Designing a minibinder against an R3H domain-containing protein

The target is an R3H domain-containing protein from Acanthopleuribacteraceae, possibly a single domain of it. The binder is an 86-residue minibinder. The structures and the binding outcomes below are all computed; none comes from a laboratory assay.

Target sequence: MTESIQMASAEVELLESTLRGLLEQLELTVELETEISENAVYFNIVGDDQEYFQHNRGELLRDMTYLLHTLHRKAFPESENDVKVDAGNLVRDKERELCDMAMSAAQRAMDTGKEVLMAPLNPYERRIVHMALQEHDHLETESMGEGHLKRIAIRQVNTSEVAADEV

Starting binder sequence: SIYYLLLLILKRRLAQIVKDKKGGKAKEAQDVADQFDKLIEKYQAHLADLAANPENAEERDAKEQKKLNKIVDPLMKRVRKIPKSN

Backbone model:
């Protein structure tokens, strides 16, 4: 009962050695920070050249993550563990900021009893907001509008009213 | 291998990013990008050939990668030498 289950070391070693090899092939001056959890490994590229990986909203990071996923599925087809590559915490900080904005909007919806509409977000950003609020029993979220950039409406749901009506 | 193809794609993207940050001339940047695109197409055809003719595929792939690296390595050096925009 006391063992913290972390992603298997063989999987992490393969992914980390591959990522270090990729970084060497790109001939950039960076270091790698590794964070291992129960079902994922997170790699953060830091150093003088980290900004190359942050360019164009992390385009290069997505390509590197795709490569690592492909390698991982080939080597460990039964594993459901995940890998993510970040640089200077670009992705993590953006997700944290979005979560904070969502929590603030949710609090305003709870405090006023009125619907709160967030600024337009792309599909990825909207998923982060939905996930940040998904376990809140008294909130409802809904994407509104058309196209790539949509807004999320956050509104209070009165669980008490729903239960009373059905009794 | 699929890993070498993805590495070519990564180098193509990095080359474009480095040129963008250094302010290289549009024609020179386009020439490097065009050459990477041709190498990627060539290697994709090579992967299809390995799949269709699997005998000694690992040895044939290693030889192709070594051959392509003789083209790729100078292209990367050209990218690093593109003058900065001041």
């Amino acid at each position: 009962m006391t063992e913290s289950i972390q992603m298997a070391s063989a999987e992490v070693e393969l992914l980390e050695s591959t990522l270090r090899g990729l970084l060497e092939q790109l001939e950039l001056t960076v270091e790698l920070e590794t964070e291992i959890s129960e079902n994922a490994v997170y790699f953060n590229i830091v150093g003088d050249d980290q900004e190359y990986f942050q360019h164009n909203r992390g385009e290069l990071l997505r390509d590197m993550t795709y490569l690592l996923h492909t390698l991982h599925r080939k080597a460990f087809p039964e594993s459901e563990n995940d890998v993510k590559v970040d640089a200077g915490n670009l992705v993590r900080d953006k997700e944290r900021e979005l979560c904070d904005m969502a929590m603030s909007a949710a609090q305003r919806a709870m405090d006023t009893g009125k619907e709160v509409l967030m600024a337009p977000l792309n599909p990825y950003e909207r998923r982060i907001v939905h996930m940040a609020l998904q376990e809140h029993d008294h909130l409802e979220t809904e994407s509104m509008g058309e196209g790539h950039l949509k807004r999320i409406a956050i509104r209070q749901v009165n669980t008490s009213e729903v239960a009373a009506d059905e009794v | 291998s699929i890993y070498y193809l993805l590495l070519l794609i990564l180098k193509r993207r990095l080359a474009q990013i480095v040129k963008d940050k250094k302010g290289g001339k549009a024609k020179e940047a386009q020439d490097v990008a065009d050459q990477f695109d041709k190498l990627i197409e060539k290697y994709q055809a090579h992967l299809a050939d390995l799949a269709a003719n699997p005998e000694n595929a690992e040895e044939r792939d290693a030889k192709e990668q070594k051959k392509l690296n003789k083209i790729v390595d100078p292209l990367m050096k050209r990218v690093r030498k593109i003058p900065k925009s001041n």

1. The first design changes the starting binder by one substitution, I17Q, in helix 1. What happens when this greasy side chain becomes a polar one? Prediction: the design is expected to be a weaker binder, so the starting binder stays the current lead. Neither version has a placement on the target that the model trusts, so no contact can be read for Ile17 or Gln17. A plausible reason is that Gln17 gives up hydrophobic surface that Ile17 could bury.

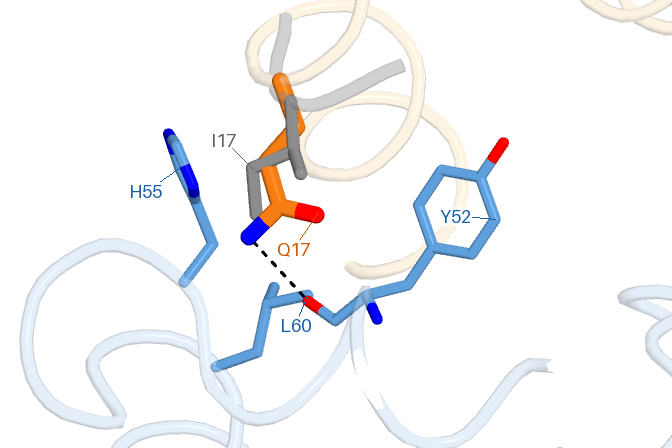
Close-up of I17Q with target residues Tyr52, His55 and Leu60; the old side chain is gray, the new one orange and the target's residues blue. Throughout, dashed lines are the polar contacts of just the one model drawn; the discussion ignores those that don't recur across predictions.

2. Next comes L7M, also in helix 1 of the starting binder. Can a flexible, sulfur-containing side chain stand in for a branched one? Prediction: this design ranks worse, and the starting binder is kept. Leucine and methionine are both hydrophobic and similar in size, so the change is mild on paper. The model is unsure of the pose before and after, and no contacts are available to explain the drop.

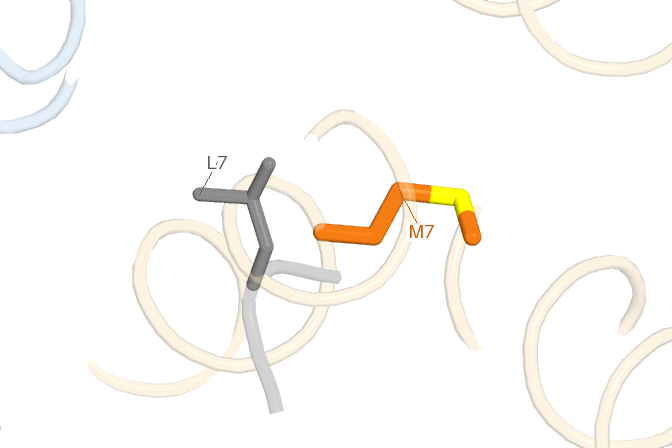
Close-up of L7M, with the old binder laid onto the new pose; no target residue is close enough to be drawn.

3. L6Y/L10R alters two leucines of helix 1 together. Does the starting binder gain from an aromatic ring at one position and a positive charge at the other? Prediction: the pair is harmful, and the lead does not change. The binding mode remains unsettled, so neither position has a dependable contact to compare. Arg10 brings charge to a formerly hydrophobic position, which may be costly, but this design cannot show which substitution does the damage.

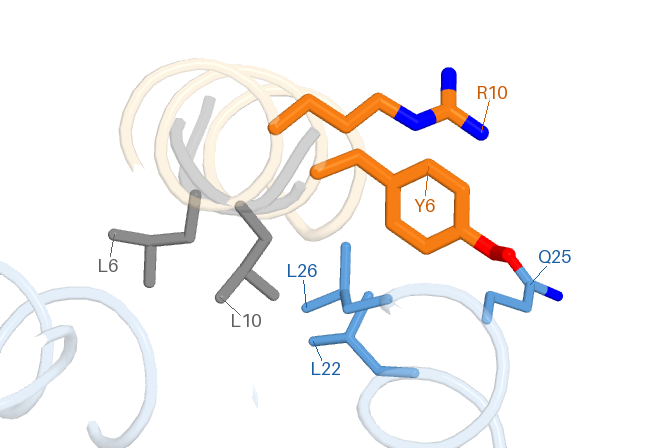
Close-up of L6Y/L10R, with the old binder laid onto the new pose and target residues Leu22, Gln25 and Leu26 drawn.

4. L10Y tests position 10 by itself, again from the starting binder. Is a large aromatic side chain acceptable there? Prediction: affinity falls, and the starting binder remains the current lead. There is still no reliable pose, so the contacts offer no direct explanation. One inference is that tyrosine, bulkier than leucine and carrying a polar hydroxyl, fits this position less well.

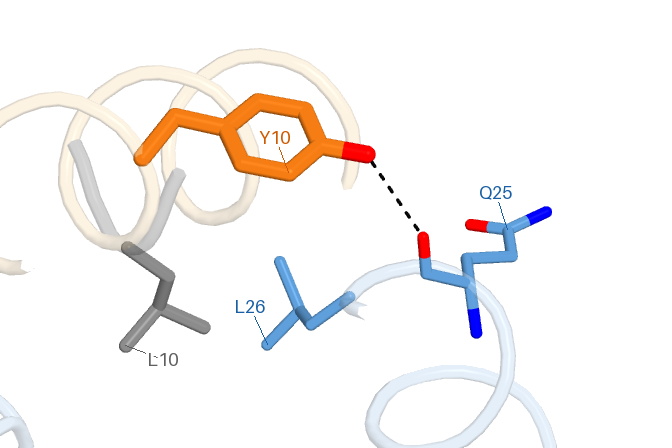
Close-up of L10Y, with the old binder laid onto the new pose and target residues Gln25 and Leu26 drawn.

5. K66E moves to helix 3 and swaps a positive charge for a negative one. What does reversing the charge do? Prediction: the design ranks better than the starting binder and becomes the current lead. Glu66 has no lasting contact with the target, so the gain cannot be credited to a new interaction at the interface, and its cause stays open. With this substitution in place the model does settle on a binding mode, and the lead's contacts can be described from here on.

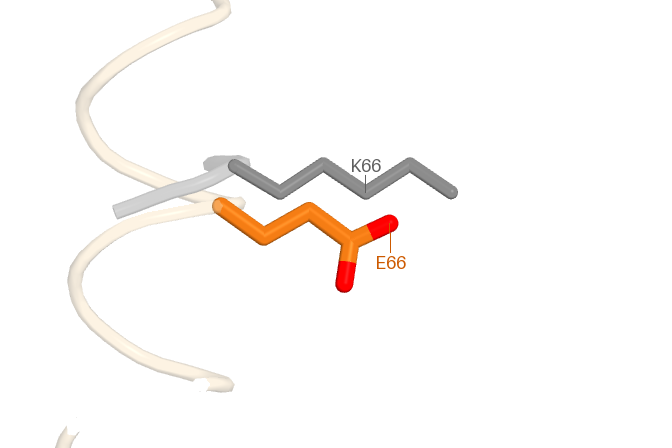
Close-up of K66E; no target residue is close enough to be drawn.

6. L14H, made in the K66E lead, replaces a helix 1 leucine with histidine. Can a polar ring take over this position? Prediction: the design is expected to be a much weaker binder, and the K66E lead is retained. In that lead, Leu14 rests against the target's Leu26 and Leu28. With His14 the model no longer commits to a pose. The likely reason is polarity: histidine is a poorer partner than leucine for two hydrophobic side chains.

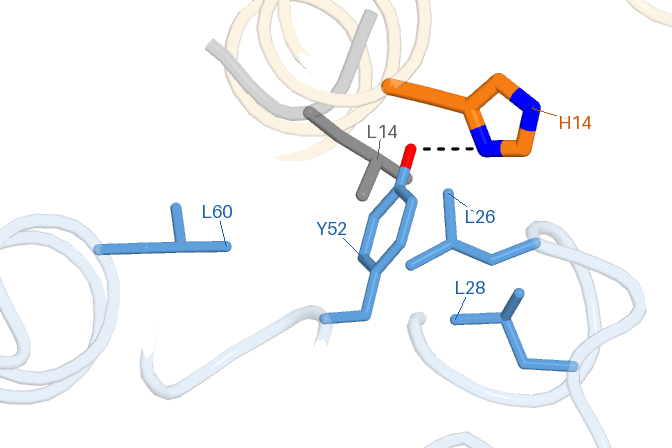
Close-up of L14H with target residues Leu26, Leu28, Tyr52 and Leu60.

7. Y3L/I17V trims two side chains of helix 1 while keeping both hydrophobic. Is hydrophobic character enough if size is lost? Prediction: the combination is strongly harmful, and the current lead is unchanged. Before the change, Tyr3 lies against the target's Leu71, while Ile17 is in contact with Tyr52, His55 and Leu60. Afterwards neither position has a dependable placement. Both new side chains are smaller and may fill less space against the target, though the two effects cannot be separated.

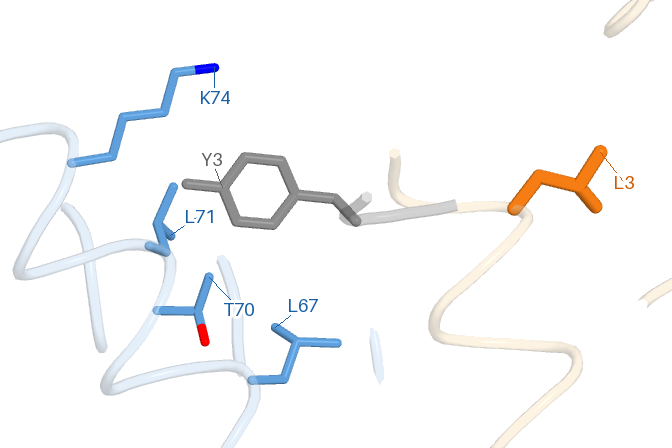
Close-up of Y3L from the Y3L/I17V design, laid onto the earlier design's pose, with target residues Leu67, Thr70, Leu71 and Lys74.

8. K11N/R80K changes one residue in helix 1 and one in helix 3. Does the lead tolerate a shorter, uncharged side chain at 11 and a different positive one at 80? Prediction: affinity drops sharply, and the lead stays as it was. Lys11 had been touching the target's Gln25, and Arg80 its Glu27; the new design has no pose firm enough to show replacements. Lys80 keeps the positive charge, so charge at position 80 is evidently not sufficient to save this pair. Which substitution matters more is unknown.

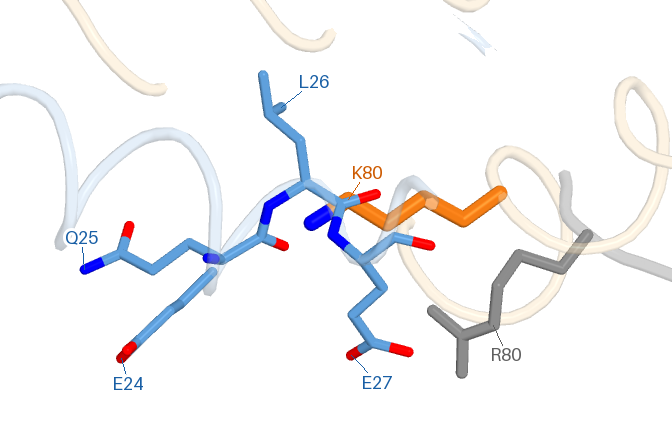
Close-up of R80K from the K11N/R80K design, laid onto the earlier design's pose, with target residues Glu24, Gln25, Leu26 and Glu27.

9. L10K returns to position 10, now in the K66E lead. Could a positive charge work here, given that the target has an acidic residue nearby? Prediction: the design ranks far worse, and the lead is kept. Leu10 sits among the target's Leu22, Leu60, Asp63 and Met64. Lys10 might have been hoped to pair with Asp63, but no trusted pose shows it doing so. Three of those four neighbors are hydrophobic, which probably makes a charged side chain a bad exchange.

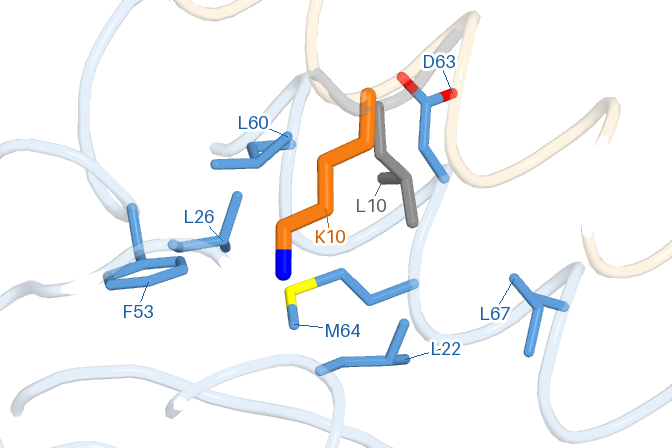
Close-up of L10K, laid onto the earlier design's pose, with target residues including Leu22, Leu60, Asp63 and Met64.

10. L10F keeps position 10 hydrophobic but makes it aromatic. Is greasiness alone what the site asks for? Prediction: no; this substitution is very harmful, and the current lead does not move. The leucine's contacts with the target's Leu22, Leu60, Asp63 and Met64 have no dependable counterpart for Phe10. Since phenylalanine is hydrophobic too, its greater bulk is the likelier problem, though that remains an inference.

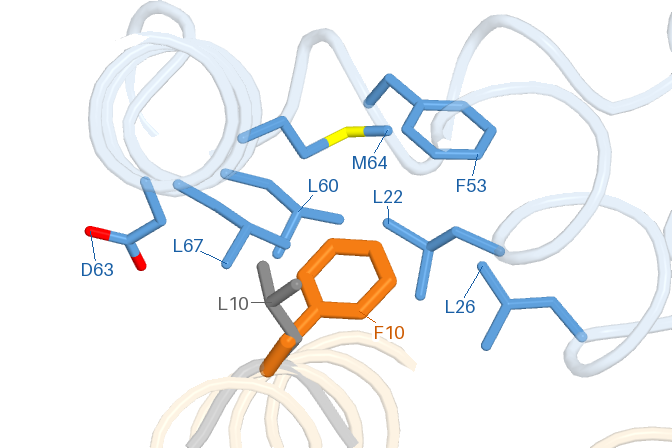
Close-up of L10F with target residues including Leu22, Leu60, Asp63 and Met64.

11. K21Y/K22E removes two neighboring positive charges near the end of helix 1, one for an aromatic ring and one for a negative charge. Are those lysines needed? Prediction: the design is expected to be a far weaker binder, so the lead stands. Lys21 forms a salt bridge with the target's Glu51 and also lies against Tyr52; Lys22 makes only a slight contact with Tyr52. Tyr21 cannot form that salt bridge, a probable part of the loss, but the share owed to Glu22 is not isolated.

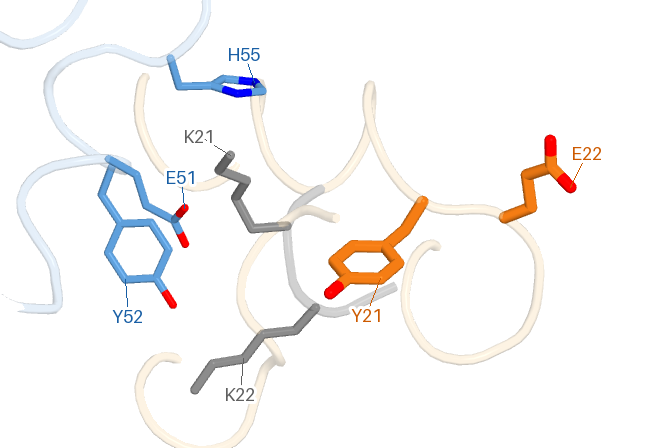
Close-up of K21Y/K22E, laid onto the earlier design's pose, with target residues Glu51, Tyr52 and His55.

12. L10F/D20A joins the phenylalanine already tried at position 10 to the loss of an acidic side chain at position 20. Does the second change alter the picture? Prediction: the pair ranks far worse than the K66E lead, which is carried on. Leu10 has its four contacts around the target's Leu22 and Met64, while Asp20 only grazes His55. L10F alone was already predicted to be very harmful, so this design reveals little about Ala20 beyond its failure to rescue the pair.

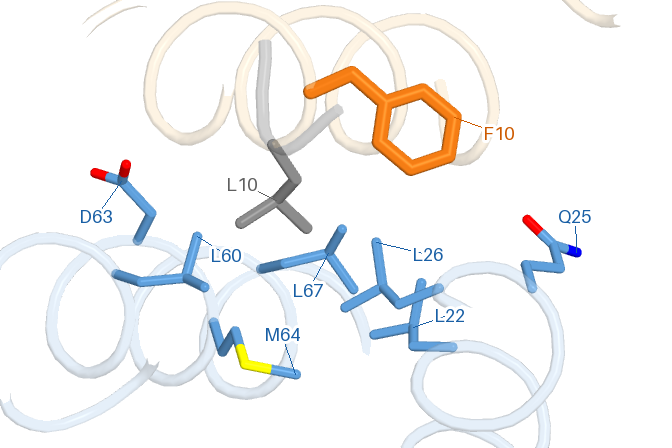
Close-up of L10F from the L10F/D20A design, laid onto the earlier design's pose, with target residues including Leu22, Leu60, Asp63 and Met64.

13. D20Y puts a large aromatic ring where the lead has a small acid. Might it find more to hold than Asp20 does? Prediction: affinity falls steeply, and the current lead survives. Asp20 makes only a marginal contact with the target's His55, and Tyr20 has no trusted placement. The swap removes a negative charge and adds bulk; either could contribute, but so light a contact does not account for so large a drop.

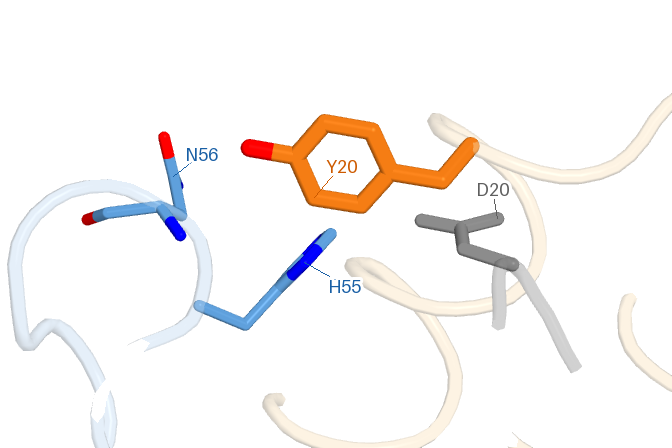
Close-up of D20Y, laid onto the earlier design's pose, with target residues His55 and Asn56.

14. D20E keeps the negative charge at position 20 and lengthens the side chain. Is the charge what counts? Prediction: the design ranks worse, though not by the wide margin seen with tyrosine, and the lead remains in place. The original Asp20 has its faint contact with the target's His55; Glu20 has no confident one. Retaining the charge may soften the penalty without removing it, which hints that the shorter acid suits the position better.

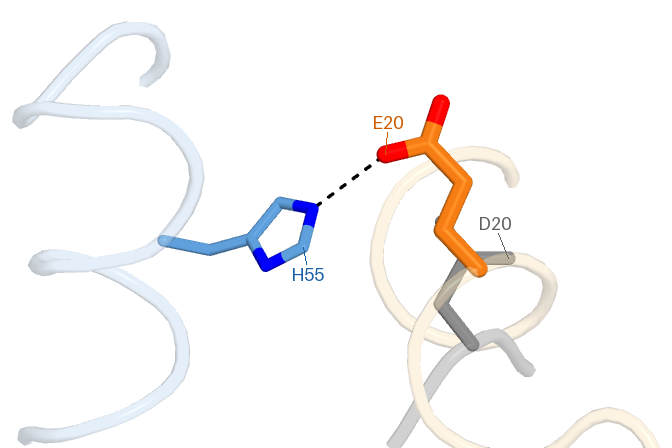
Close-up of D20E with target residue His55.

15. L10P places a proline in the middle of helix 1. Can the helix and its contacts absorb it? Prediction: this is a strongly harmful substitution, and the K66E lead is kept. Leu10's contacts with the target's Leu22, Leu60, Asp63 and Met64 are not reproduced in any reliable pose. Proline generally disrupts helices, so the damage may reach beyond the one side chain.

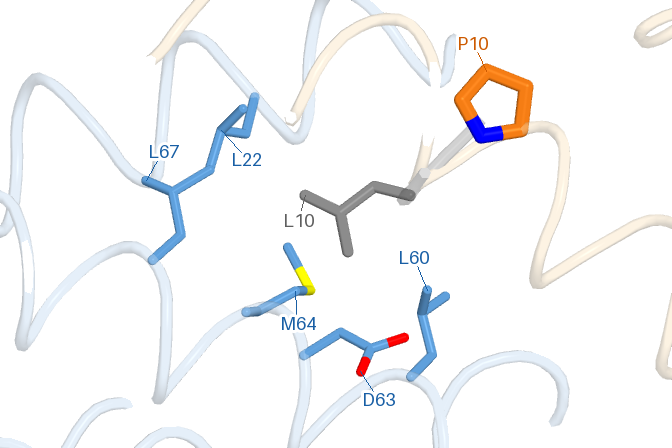
Close-up of L10P, laid onto the earlier design's pose, with target residues Leu22, Leu60, Asp63, Met64 and Leu67.

16. L6V shortens a helix 1 leucine of the K66E lead to valine. What does a slightly smaller hydrophobic side chain do here? Prediction: the design is expected to be a far stronger binder, and it becomes the current lead, carrying K66E and L6V. Leu6 contacts the target's Tyr66 and Leu67; Val6 keeps only Leu67. Nearby, Ile2 gains contact with Leu67, and Tyr3 exchanges Leu71 for Leu22. The smaller side chain may let its neighbors settle better, but these modest shifts do not fully explain so large a gain.

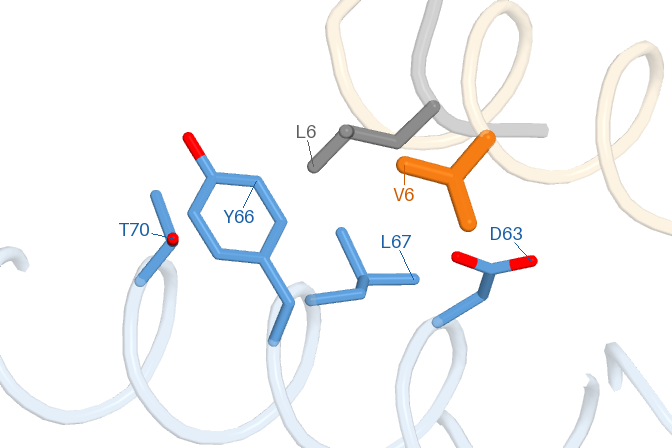
Close-up of L6V with target residues Asp63, Tyr66, Leu67 and Thr70.

17. A52K/R80W adds a lysine in helix 2 and a tryptophan in helix 3 to the new lead. Does an aromatic ring at position 80 make up for losing arginine? Prediction: the pair is helpful, and the design takes over as the current lead. Arg80 hydrogen-bonds to the backbone of the target's Glu27 and packs against that residue. Trp80 gives up the hydrogen bond but covers both Glu27 and Leu28. Position 52 has no steady contact before or after. The broad hydrophobic surface of Trp80 offers a reasonable explanation, yet Lys52 was not tested separately.

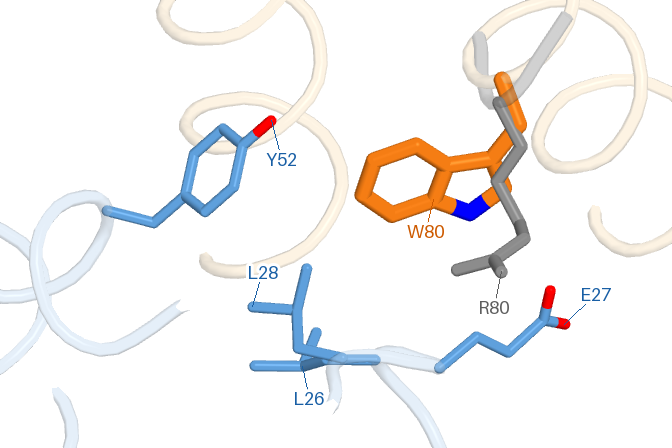
Close-up of R80W from the A52K/R80W design with target residues Leu26, Glu27, Leu28 and Tyr52.

Which design finishes as the best? It is the one carrying K66E, L6V, A52K and R80W, predicted to bind far more strongly than the starting binder, with a pose the model trusts.

Final binder sequence: SIYYLVLLILKRRLAQIVKDKKGGKAKEAQDVADQFDKLIEKYQAHLADLAKNPENAEERDAKEQEKLNKIVDPLMKRVWKIPKSN

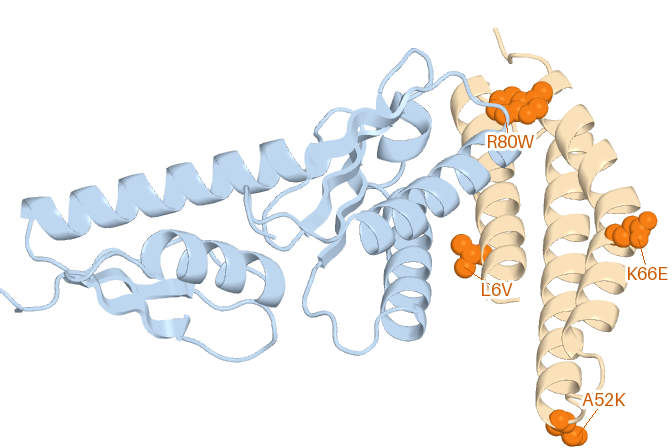
The whole final complex, with the target pale blue, the binder pale orange and the side chains that differ from the start shown as orange spheres.

What does this target want from a binder? The predictions favor a helix with a hydrophobic face, flanked by well-placed positive charges. In the final model, Leu10 sits among the target's Leu22, Leu60, Asp63 and Met64. Every replacement tried there ranks worse, whether aromatic, positively charged or proline, so leucine is the side chain to keep. Leu14 meets Leu26, Leu28 and Tyr52 and should stay hydrophobic; histidine is predicted to be very harmful. Ile17 covers Tyr52, His55 and Leu60. Glutamine ranks worse there, while valine was tried only alongside Y3L, so the case against it is less certain.

Near the start of the helix, valine is favored at position 6, beside Asp63 and Leu67. Leu7, against Leu22 and Gln25, is preferred to methionine. Tyr3 reaches Thr18, Leu22 and Leu67 and hydrogen-bonds to the backbone of Leu22; keeping it is sensible, although its replacement was never tested alone.

Positive charge belongs opposite the target's acids. Arg13 forms salt bridges with Glu59 and Asp63, and Lys21 with Glu51. Arg13 was never varied, and Lys21 changed only together with Lys22, so both are best preserved rather than declared essential. Asp20 is also worth keeping, since tyrosine and even glutamate rank worse.

On helix 3, a broad aromatic side chain at position 80 looks promising over Glu27 and Leu28, with the caution that it arrived with A52K. Glu66 is favored without any contact to explain it. The main things to avoid are polar, charged or oversized side chains in the Leu10 pocket, and the loss of lysines facing acidic residues.